Engineer: How does a small helical binder grip a surface where greasy patches lie among charged side chains? It has to cover the former without stranding the latter away from water. The target is the ribonuclease VapC from Hyphomicrobiales, and the binder is a 69-residue minibinder.

The target sequence is: MYLLDTNTVSELRRMRPPVRQWLEAQASEELFISVISLGEIEKGIRRAASRDDIFSARLQHWLGETRDLFAANTLPITTEIALAWGRIAAGRTRDTADALIAATALVHGLTLVTRNTRDFADLPLRLLDPWAS

The starting design is: MTFFEKLLSSALRQLEHAVEIYKKYLPESLFKEYKKEFEKIRELVKKNPELAKRHDELFKRLIEIYENR

In silico complex, binder last:
Amino acid sequence: MYLLDTNTVSELRRMRPPVRQWLEAQASEELFISVISLGEIEKGIRRAASRDDIFSARLQHWLGETRDLFAANTLPITTEIALAWGRIAAGRTRDTADALIAATALVHGLTLVTRNTRDFADLPLRLLDPWAS
Amino acid sequence: MTFFEKLLSSALRQLEHAVEIYKKYLPESLFKEYKKEFEKIRELVKKNPELAKRHDELFKRLIEIYENR
Repeated sequence: MYLLDTNTVSELRRMRPPVRQWLEAQASEELFISVISLGEIEKGIRRAASRDDIFSARLQHWLGETRDLFAANTLPITTEIALAWGRIAAGRTRDTADALIAATALVHGLTLVTRNTRDFADLPLRLLDPWAS
Repeated sequence: MTFFEKLLSSALRQLEHAVEIYKKYLPESLFKEYKKEFEKIRELVKKNPELAKRHDELFKRLIEIYENR
């Protein structure tokens, strides 16, 4: 059972090896995302917005498709996750979104799928880097 | 349907949406970009006859739009 970090969710659009090869082996019910990753992607789309309304429309459509793809497996921030986040954030300076995603993986007992394994190496969390596979 | 097949089906819906946006006029730079996307997806769908058929129909539409602009 896997929680994809925001970068891994974004990589789904590109479908490049080695992440694509790892995905080919996975069942849908094994893959989860956090609501925080959807928020980060929305923020990135808004920040990258330009005069090119067509490109922005493509990215918004992709986000809609991604939300549908994970509709049953998008995890909210619960009280338990917020408390785990507080414990994680007290120990080391981290990006807030990364810490919330890590807290989600810890609470649900999920393996965190990330390119940035060093950012989480101090946590009692299983990590998988599909780029290194 | 595997997760990857769902992902490919989603990618084809995204390409269909992009083609619909441009059906009046398609700049050469965007045509080249979408052609590359279709070519990449063609190799990924080739073992799934339903997805391959959808891909080829959409790619034909992209070519027709560009040639008739």

Analyst: The binder's first helix does most of the covering. Its F3 sits among target L23, S28, L31, L69 and F70, its F4 meets target R20 and E24, and its L7 lies against target L12 and M15. Farther along, it follows the target helix bearing I54, R58, H61, W62 and E65. Every structure and outcome here is computed, with no affinity measured. Each mutant is compared with the template, the best design up to that point.

Engineer: What does L15M do in the first helix?

Analyst: Predicted binding is essentially unchanged, so the template stays. L15 only grazes target R58, and methionine makes no lasting contact. Binder S10 rests more closely against target E65 while F3 slips off target L69. Position 15 seems too peripheral for this swap to matter.

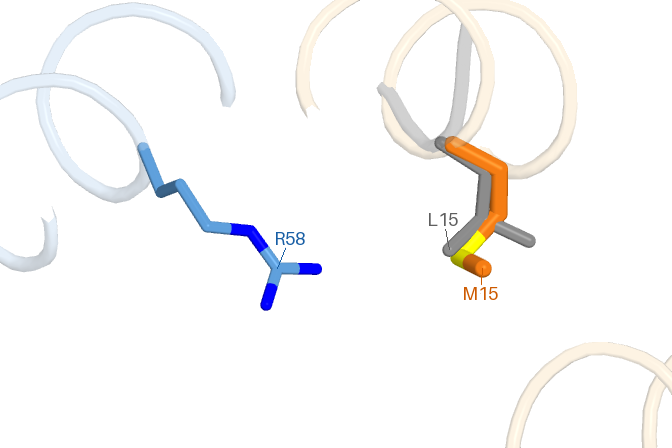
L15M is shown near target R58, with the old side chain gray, the new one orange and target residues blue. Dashes in these pictures mark polar contacts in a single prediction; the description keeps to bonds found in a majority of the models.

Engineer: And S10D with H17T, in the same helix?

Analyst: The pair is predicted to weaken binding sharply, and no reliable complex emerges. S10 hydrogen-bonds to target E65 in the template, and H17 leans on target H61. Aspartate may repel the glutamate, and threonine may be too short to reach the histidine, but their effects can't be separated.

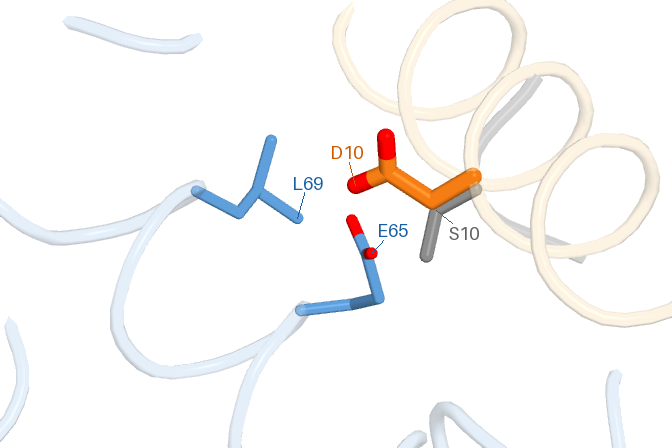
S10D is shown with target E65 and L69.

Engineer: How does A11L, also in the first helix, fare?

Analyst: It underperforms in silico and is dropped. Alanine just brushes target M15, whereas leucine presses against target M15 and R13. Binder F4 also reaches that methionine, but S10 loses its hydrogen bond to target E65. The added bulk may nudge the helix out of place.

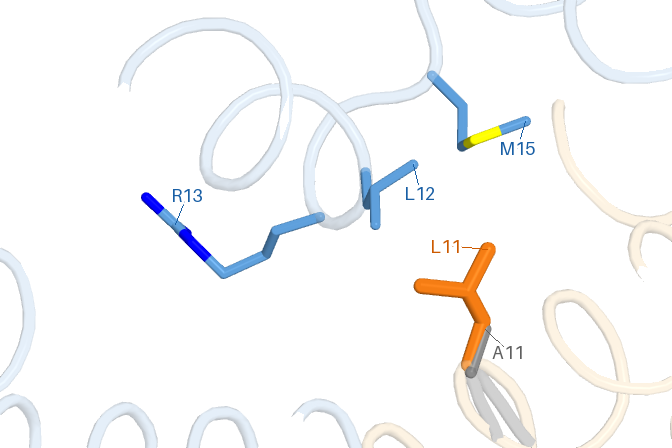
A11L is shown with target L12, R13 and M15.

Engineer: What about F3L, L7M and A11V together?

Analyst: This mutant is far less likely to bind, by the model, and its placement is uncertain. Leucine may underfill the hydrophobic pocket that F3 occupies, while the other changes reshape the surface facing target L12 and M15. Keeping all three positions nonpolar is apparently not enough.

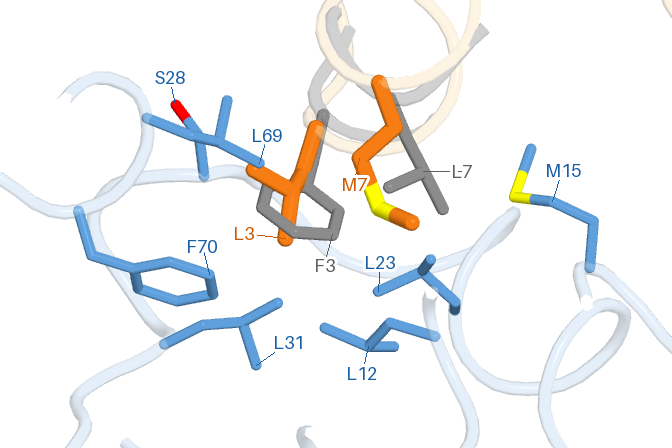
F3L and L7M are shown with target L12, M15, L23, S28, L31, L69 and F70.

Engineer: Suppose the only change is L8F, in the first helix.

Analyst: Predicted binding is greatly reduced. L8 lies against target M15, and with phenylalanine there is no dependable pose to inspect. A rigid ring may simply not fit where the leucine does.

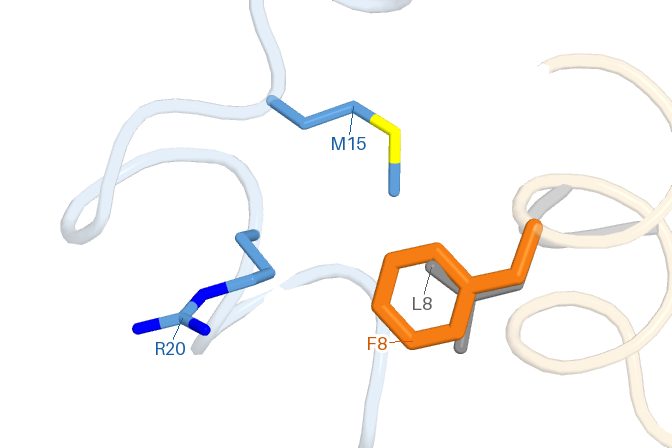
L8F is shown with target M15 and R20.

Engineer: What happens with L8D, I21L and Y22A along that helix?

Analyst: They are predicted to diminish binding severely, leaving the docking unresolved. Aspartate would put a charge against target M15. I21 and Y22 both cover target I54 in the template, and the changes reshape one and strip the ring from the other. Either site could be responsible.

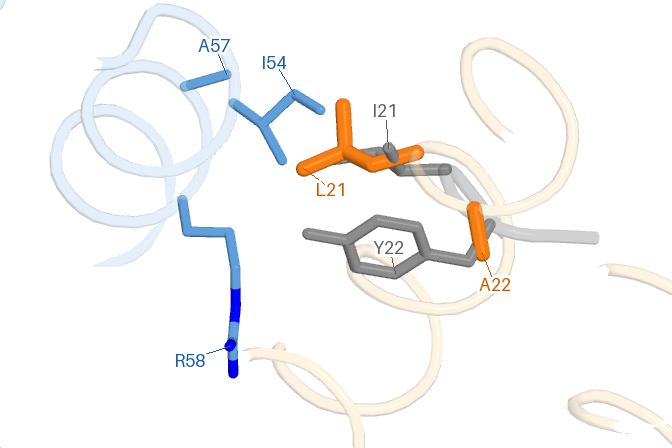
I21L and Y22A are shown with target I54, A57 and R58.

Engineer: And two lysines in that helix, F3K and Y22K?

Analyst: The mutant underperforms badly in silico, with no trustworthy binding geometry. Both rings cover nonpolar surface, F3 in its pocket and Y22 at target I54. Burying a lysine's charge in either place would probably be costly.

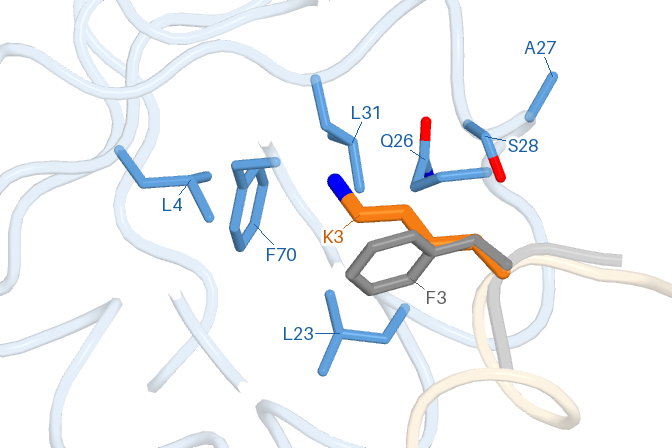
F3K, laid onto the earlier design's pose, is shown with target residues including L23, S28, L31 and F70.

Engineer: What does A52K do, over in the third helix?

Analyst: It is predicted to boost binding, and it becomes the template. Neither alanine nor lysine keeps in contact with the target, so the interface doesn't explain the gain. An effect on the binder's own fold or overall charge is possible.

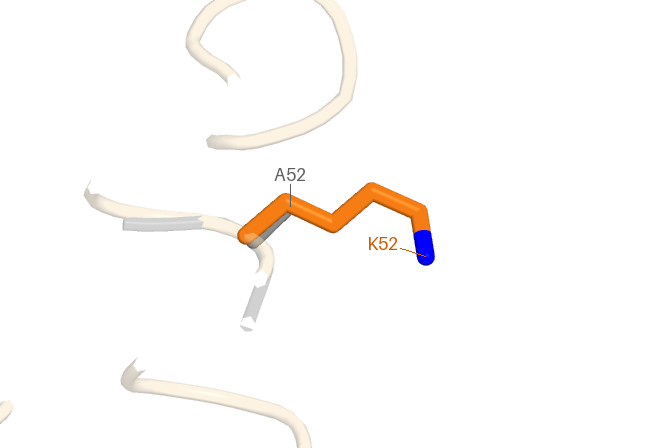
A52K is shown with no target residue close enough to draw.

Engineer: How do R13L, Q14G and H17E fare in the first helix?

Analyst: Predicted binding is heavily reduced, so none is kept. Leucine gives up binder R13's salt bridge to target E65. Glycine loses Q14's hold on target W62 and E65 and hardly reaches target H61. E17 hydrogen-bonds to that histidine but brings negative charge near target E65. Binder A18 and Y22 also let go of target R58 and I54, suggesting the whole stretch loosens.

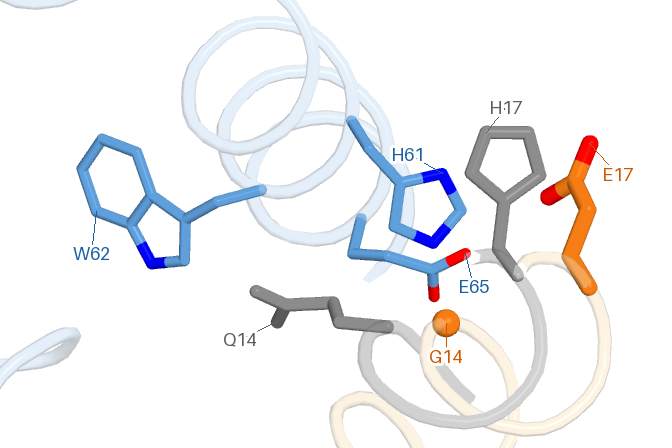
H17E and Q14G are shown with target H61, W62 and E65.

Engineer: What about R13S alone?

Analyst: It is predicted to weaken binding and is set aside. Binder R13 lies along target E65 and pairs with its charge, while serine only skims target H61 and E65. This isolated change suggests that the arginine's reach and charge matter.

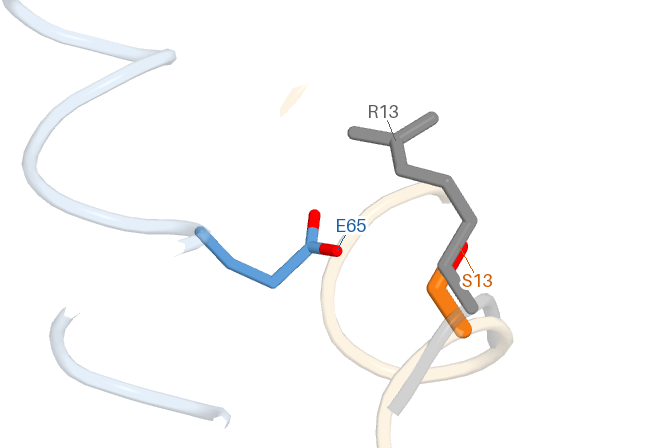
R13S is shown with target E65.

Engineer: And A11S and L15Y, with I41M in the second helix?

Analyst: That mutant is less likely to bind, by the model. A11 nestles against target M15 in this template, and serine mostly loses that contact, though M41 gains it. Y15 stays at the fringe of target R58, from which binder A18 separates. The polar serine may suit methionine poorly, but it isn't tested alone.

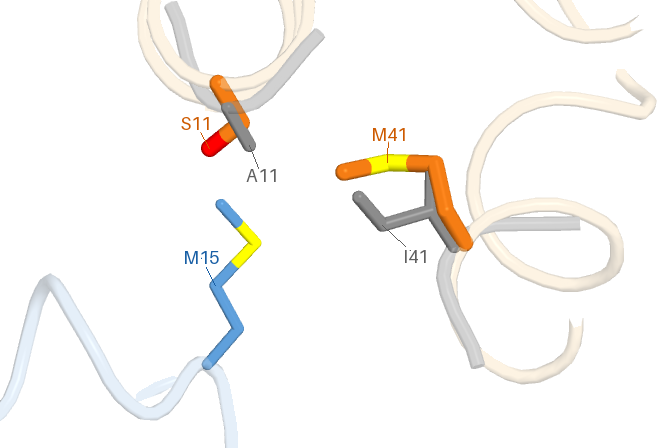
A11S and I41M are shown with target M15.

Engineer: What comes of H17F in the first helix and Y34F in the second?

Analyst: The pair outperforms the template in silico and is carried forward. H17 meets only target H61, whereas phenylalanine spreads across target A57, R58 and H61. F34 has less contact with target R58 than tyrosine does. Binder I21 gains target I54, and K6 loses a hydrogen bond to target S28. The broader nonpolar cover from F17 is a plausible cause, though the changes come together.

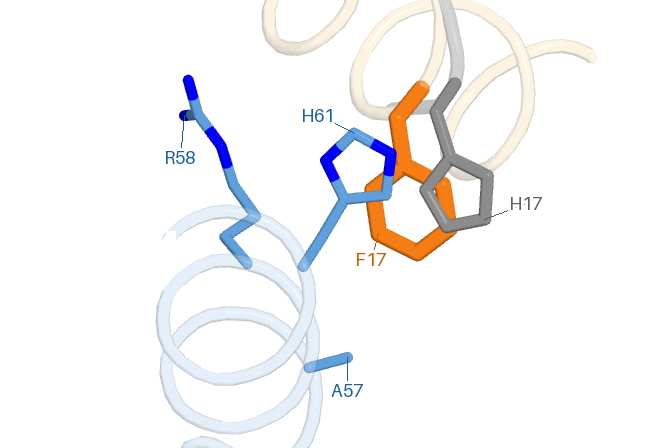
H17F is shown with target A57, R58 and H61.

Engineer: How about F3H and F4I at the start of the first helix?

Analyst: They are predicted to diminish binding steeply, and the binder finds no convincing position. In the template, F3 fills its pocket and its backbone hydrogen-bonds to target S28, while F4 lies across target R20 and E24. Histidine is more polar and isoleucine lacks a flat face, so both fits may suffer.

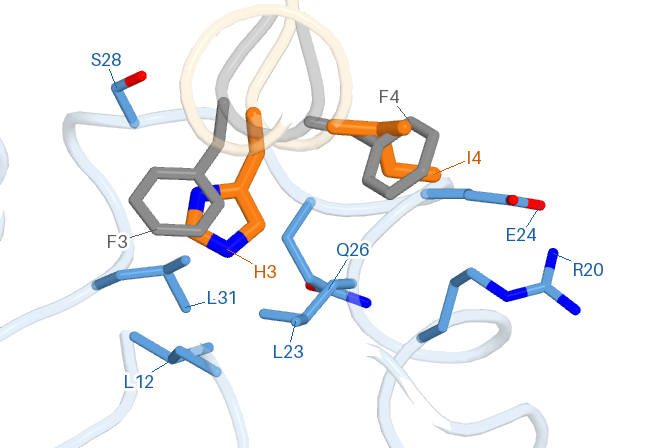
F3H and F4I, laid onto the earlier design's pose, are shown with target residues including R20, L23, E24 and L31.

Engineer: What does L44M do in the second helix?

Analyst: Predicted binding holds about level, and leucine stays. Both side chains rest against target M15 and R20, so a flexible nonpolar residue of similar size seems to do the same job.

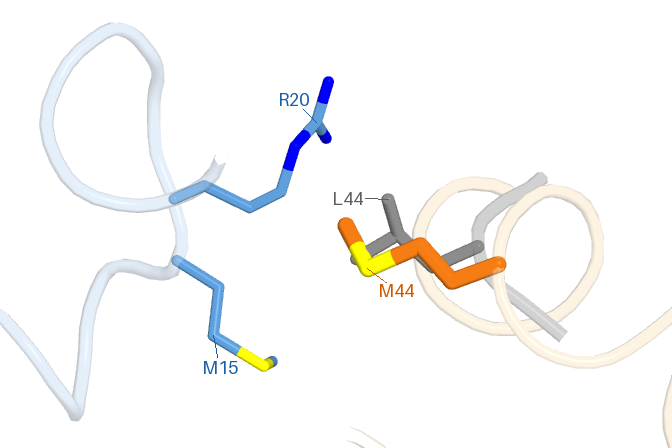
L44M is shown with target M15 and R20.

Engineer: And I21M, with E37R and I41M in the second helix?

Analyst: This combination is predicted to weaken binding and is discarded. M21 still covers target I54, and M41 remains marginal to target M15. E37R replaces a salt bridge to target R58 with neighboring positive charges, the likeliest culprit. Binder L8 and F34 gain contact, but L44 leaves target M15 and K40 loses its hydrogen bond to the backbone of target R14.

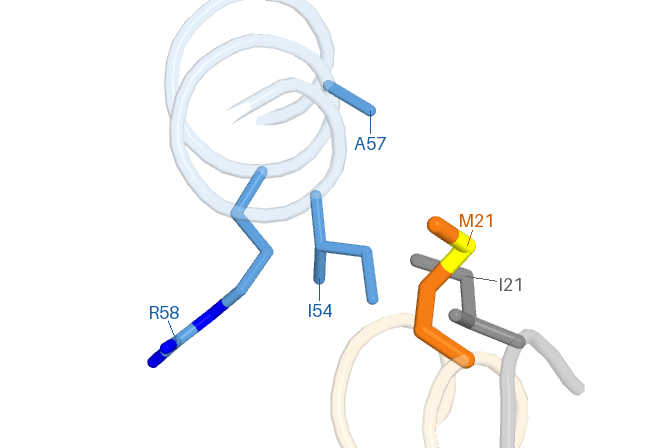
I21M is shown with target I54, A57 and R58.

Engineer: What about K6L, L15W and L44W, across the first two helices?

Analyst: The mutant falls far below the template in silico. L6 gains target L69, W15 grazes target R58, and W44 keeps target M15 and R20. Yet binder E37 loses its salt bridge, K40 its backbone hydrogen bond, and S10 its contact with target E65. Despite gains at L8 and F34, the bulky rings may displace those polar partners.

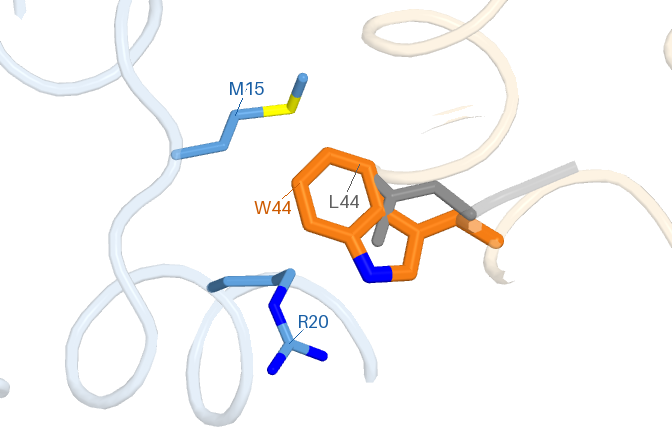
L44W is shown with target M15 and R20.

Engineer: How do F17Y and A18E fare in the first helix?

Analyst: Predicted binding is about the same, so the template stands. Tyrosine keeps target H61 but gives up A57 and R58. E18 forms a salt bridge with target R58 as binder E37 loses its own. Binder Q14 gains hydrogen bonds to target H61 and the R58 backbone, while I21 leaves target I54. The gains and losses appear to cancel.

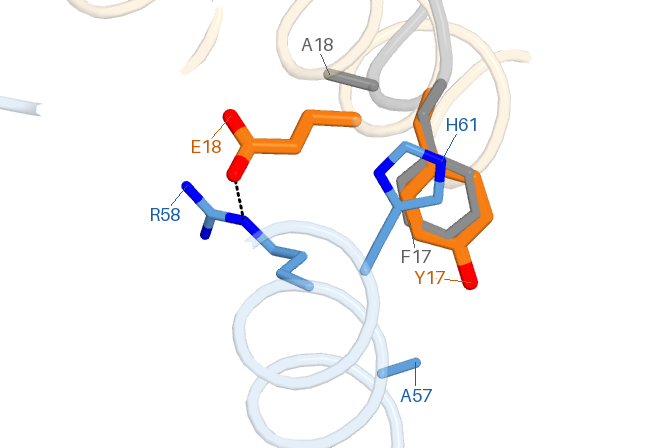
F17Y and A18E are shown with target A57, R58 and H61.

Engineer: And Q14N, with P27E in a loop and F59L in the third helix?

Analyst: Predicted binding is improved, and all three are kept. The shorter asparagine retains target W62 and adds a hydrogen bond to target H61. Binder Y25 and L30 close on target I54, and I21 reaches target R58, although S10 leaves target E65 and A18 leaves R58. Positions 27 and 59 have no lasting target contact before or after but might adjust the fold, so N14 can't take sole credit.

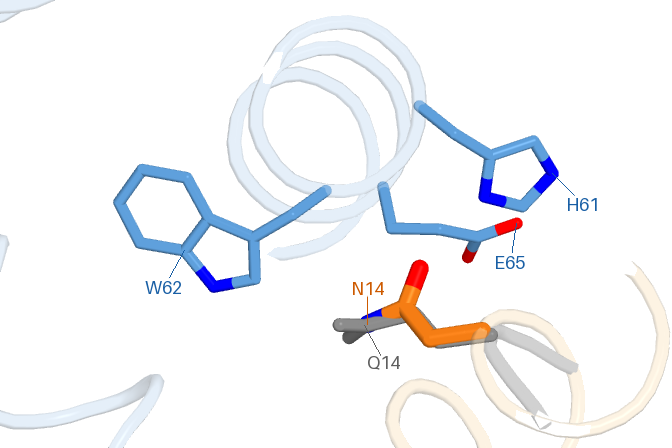
Q14N is shown with target H61, W62 and E65.

Engineer: Which design comes out best overall?

Analyst: That last mutant, carrying Q14N, H17F, P27E, Y34F, A52K and F59L. It is predicted to bind far better than the start, with a confidently modelled interface.

Its sequence is: MTFFEKLLSSALRNLEFAVEIYKKYLEESLFKEFKKEFEKIRELVKKNPELKKRHDELLKRLIEIYENR

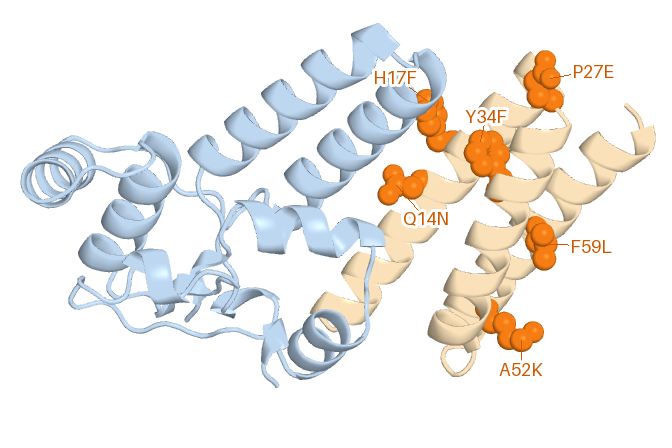
The final complex is shown with the target pale blue, the binder pale orange and the side chains that differ from the start as orange spheres.

Engineer: So what does this target want from a binder?

Analyst: The predictions favor hydrophobic cover at both ends of the site. At one end, binder F3 fills the pocket around target L23, L31 and F70, F4 lies over target R20 and E24, and L7 covers target L12 and M15. Every mutant replacing F3 fares far worse, though each carries other changes. Nearby, position 44 accepts leucine or methionine. At the other end, binder I21, Y25 and L30 gather around target I54, with F17 spanning target A57, R58 and H61, and F34 beside R58.

They also favor matched polar partners: binder R13 for target E65, an acid such as E37 for target R58, N14 for target H61, and K40 for the backbone of target R14. The hydrogen bond from binder S10 appears dispensable.

The predictions argue against extra bulk at binder positions 8 and 11 and against shortening binder R13. Less directly, they warn against charges on hydrophobic patches and like charges beside target E65 or R58. Here, a side chain that touches more of the target doesn't necessarily improve predicted binding.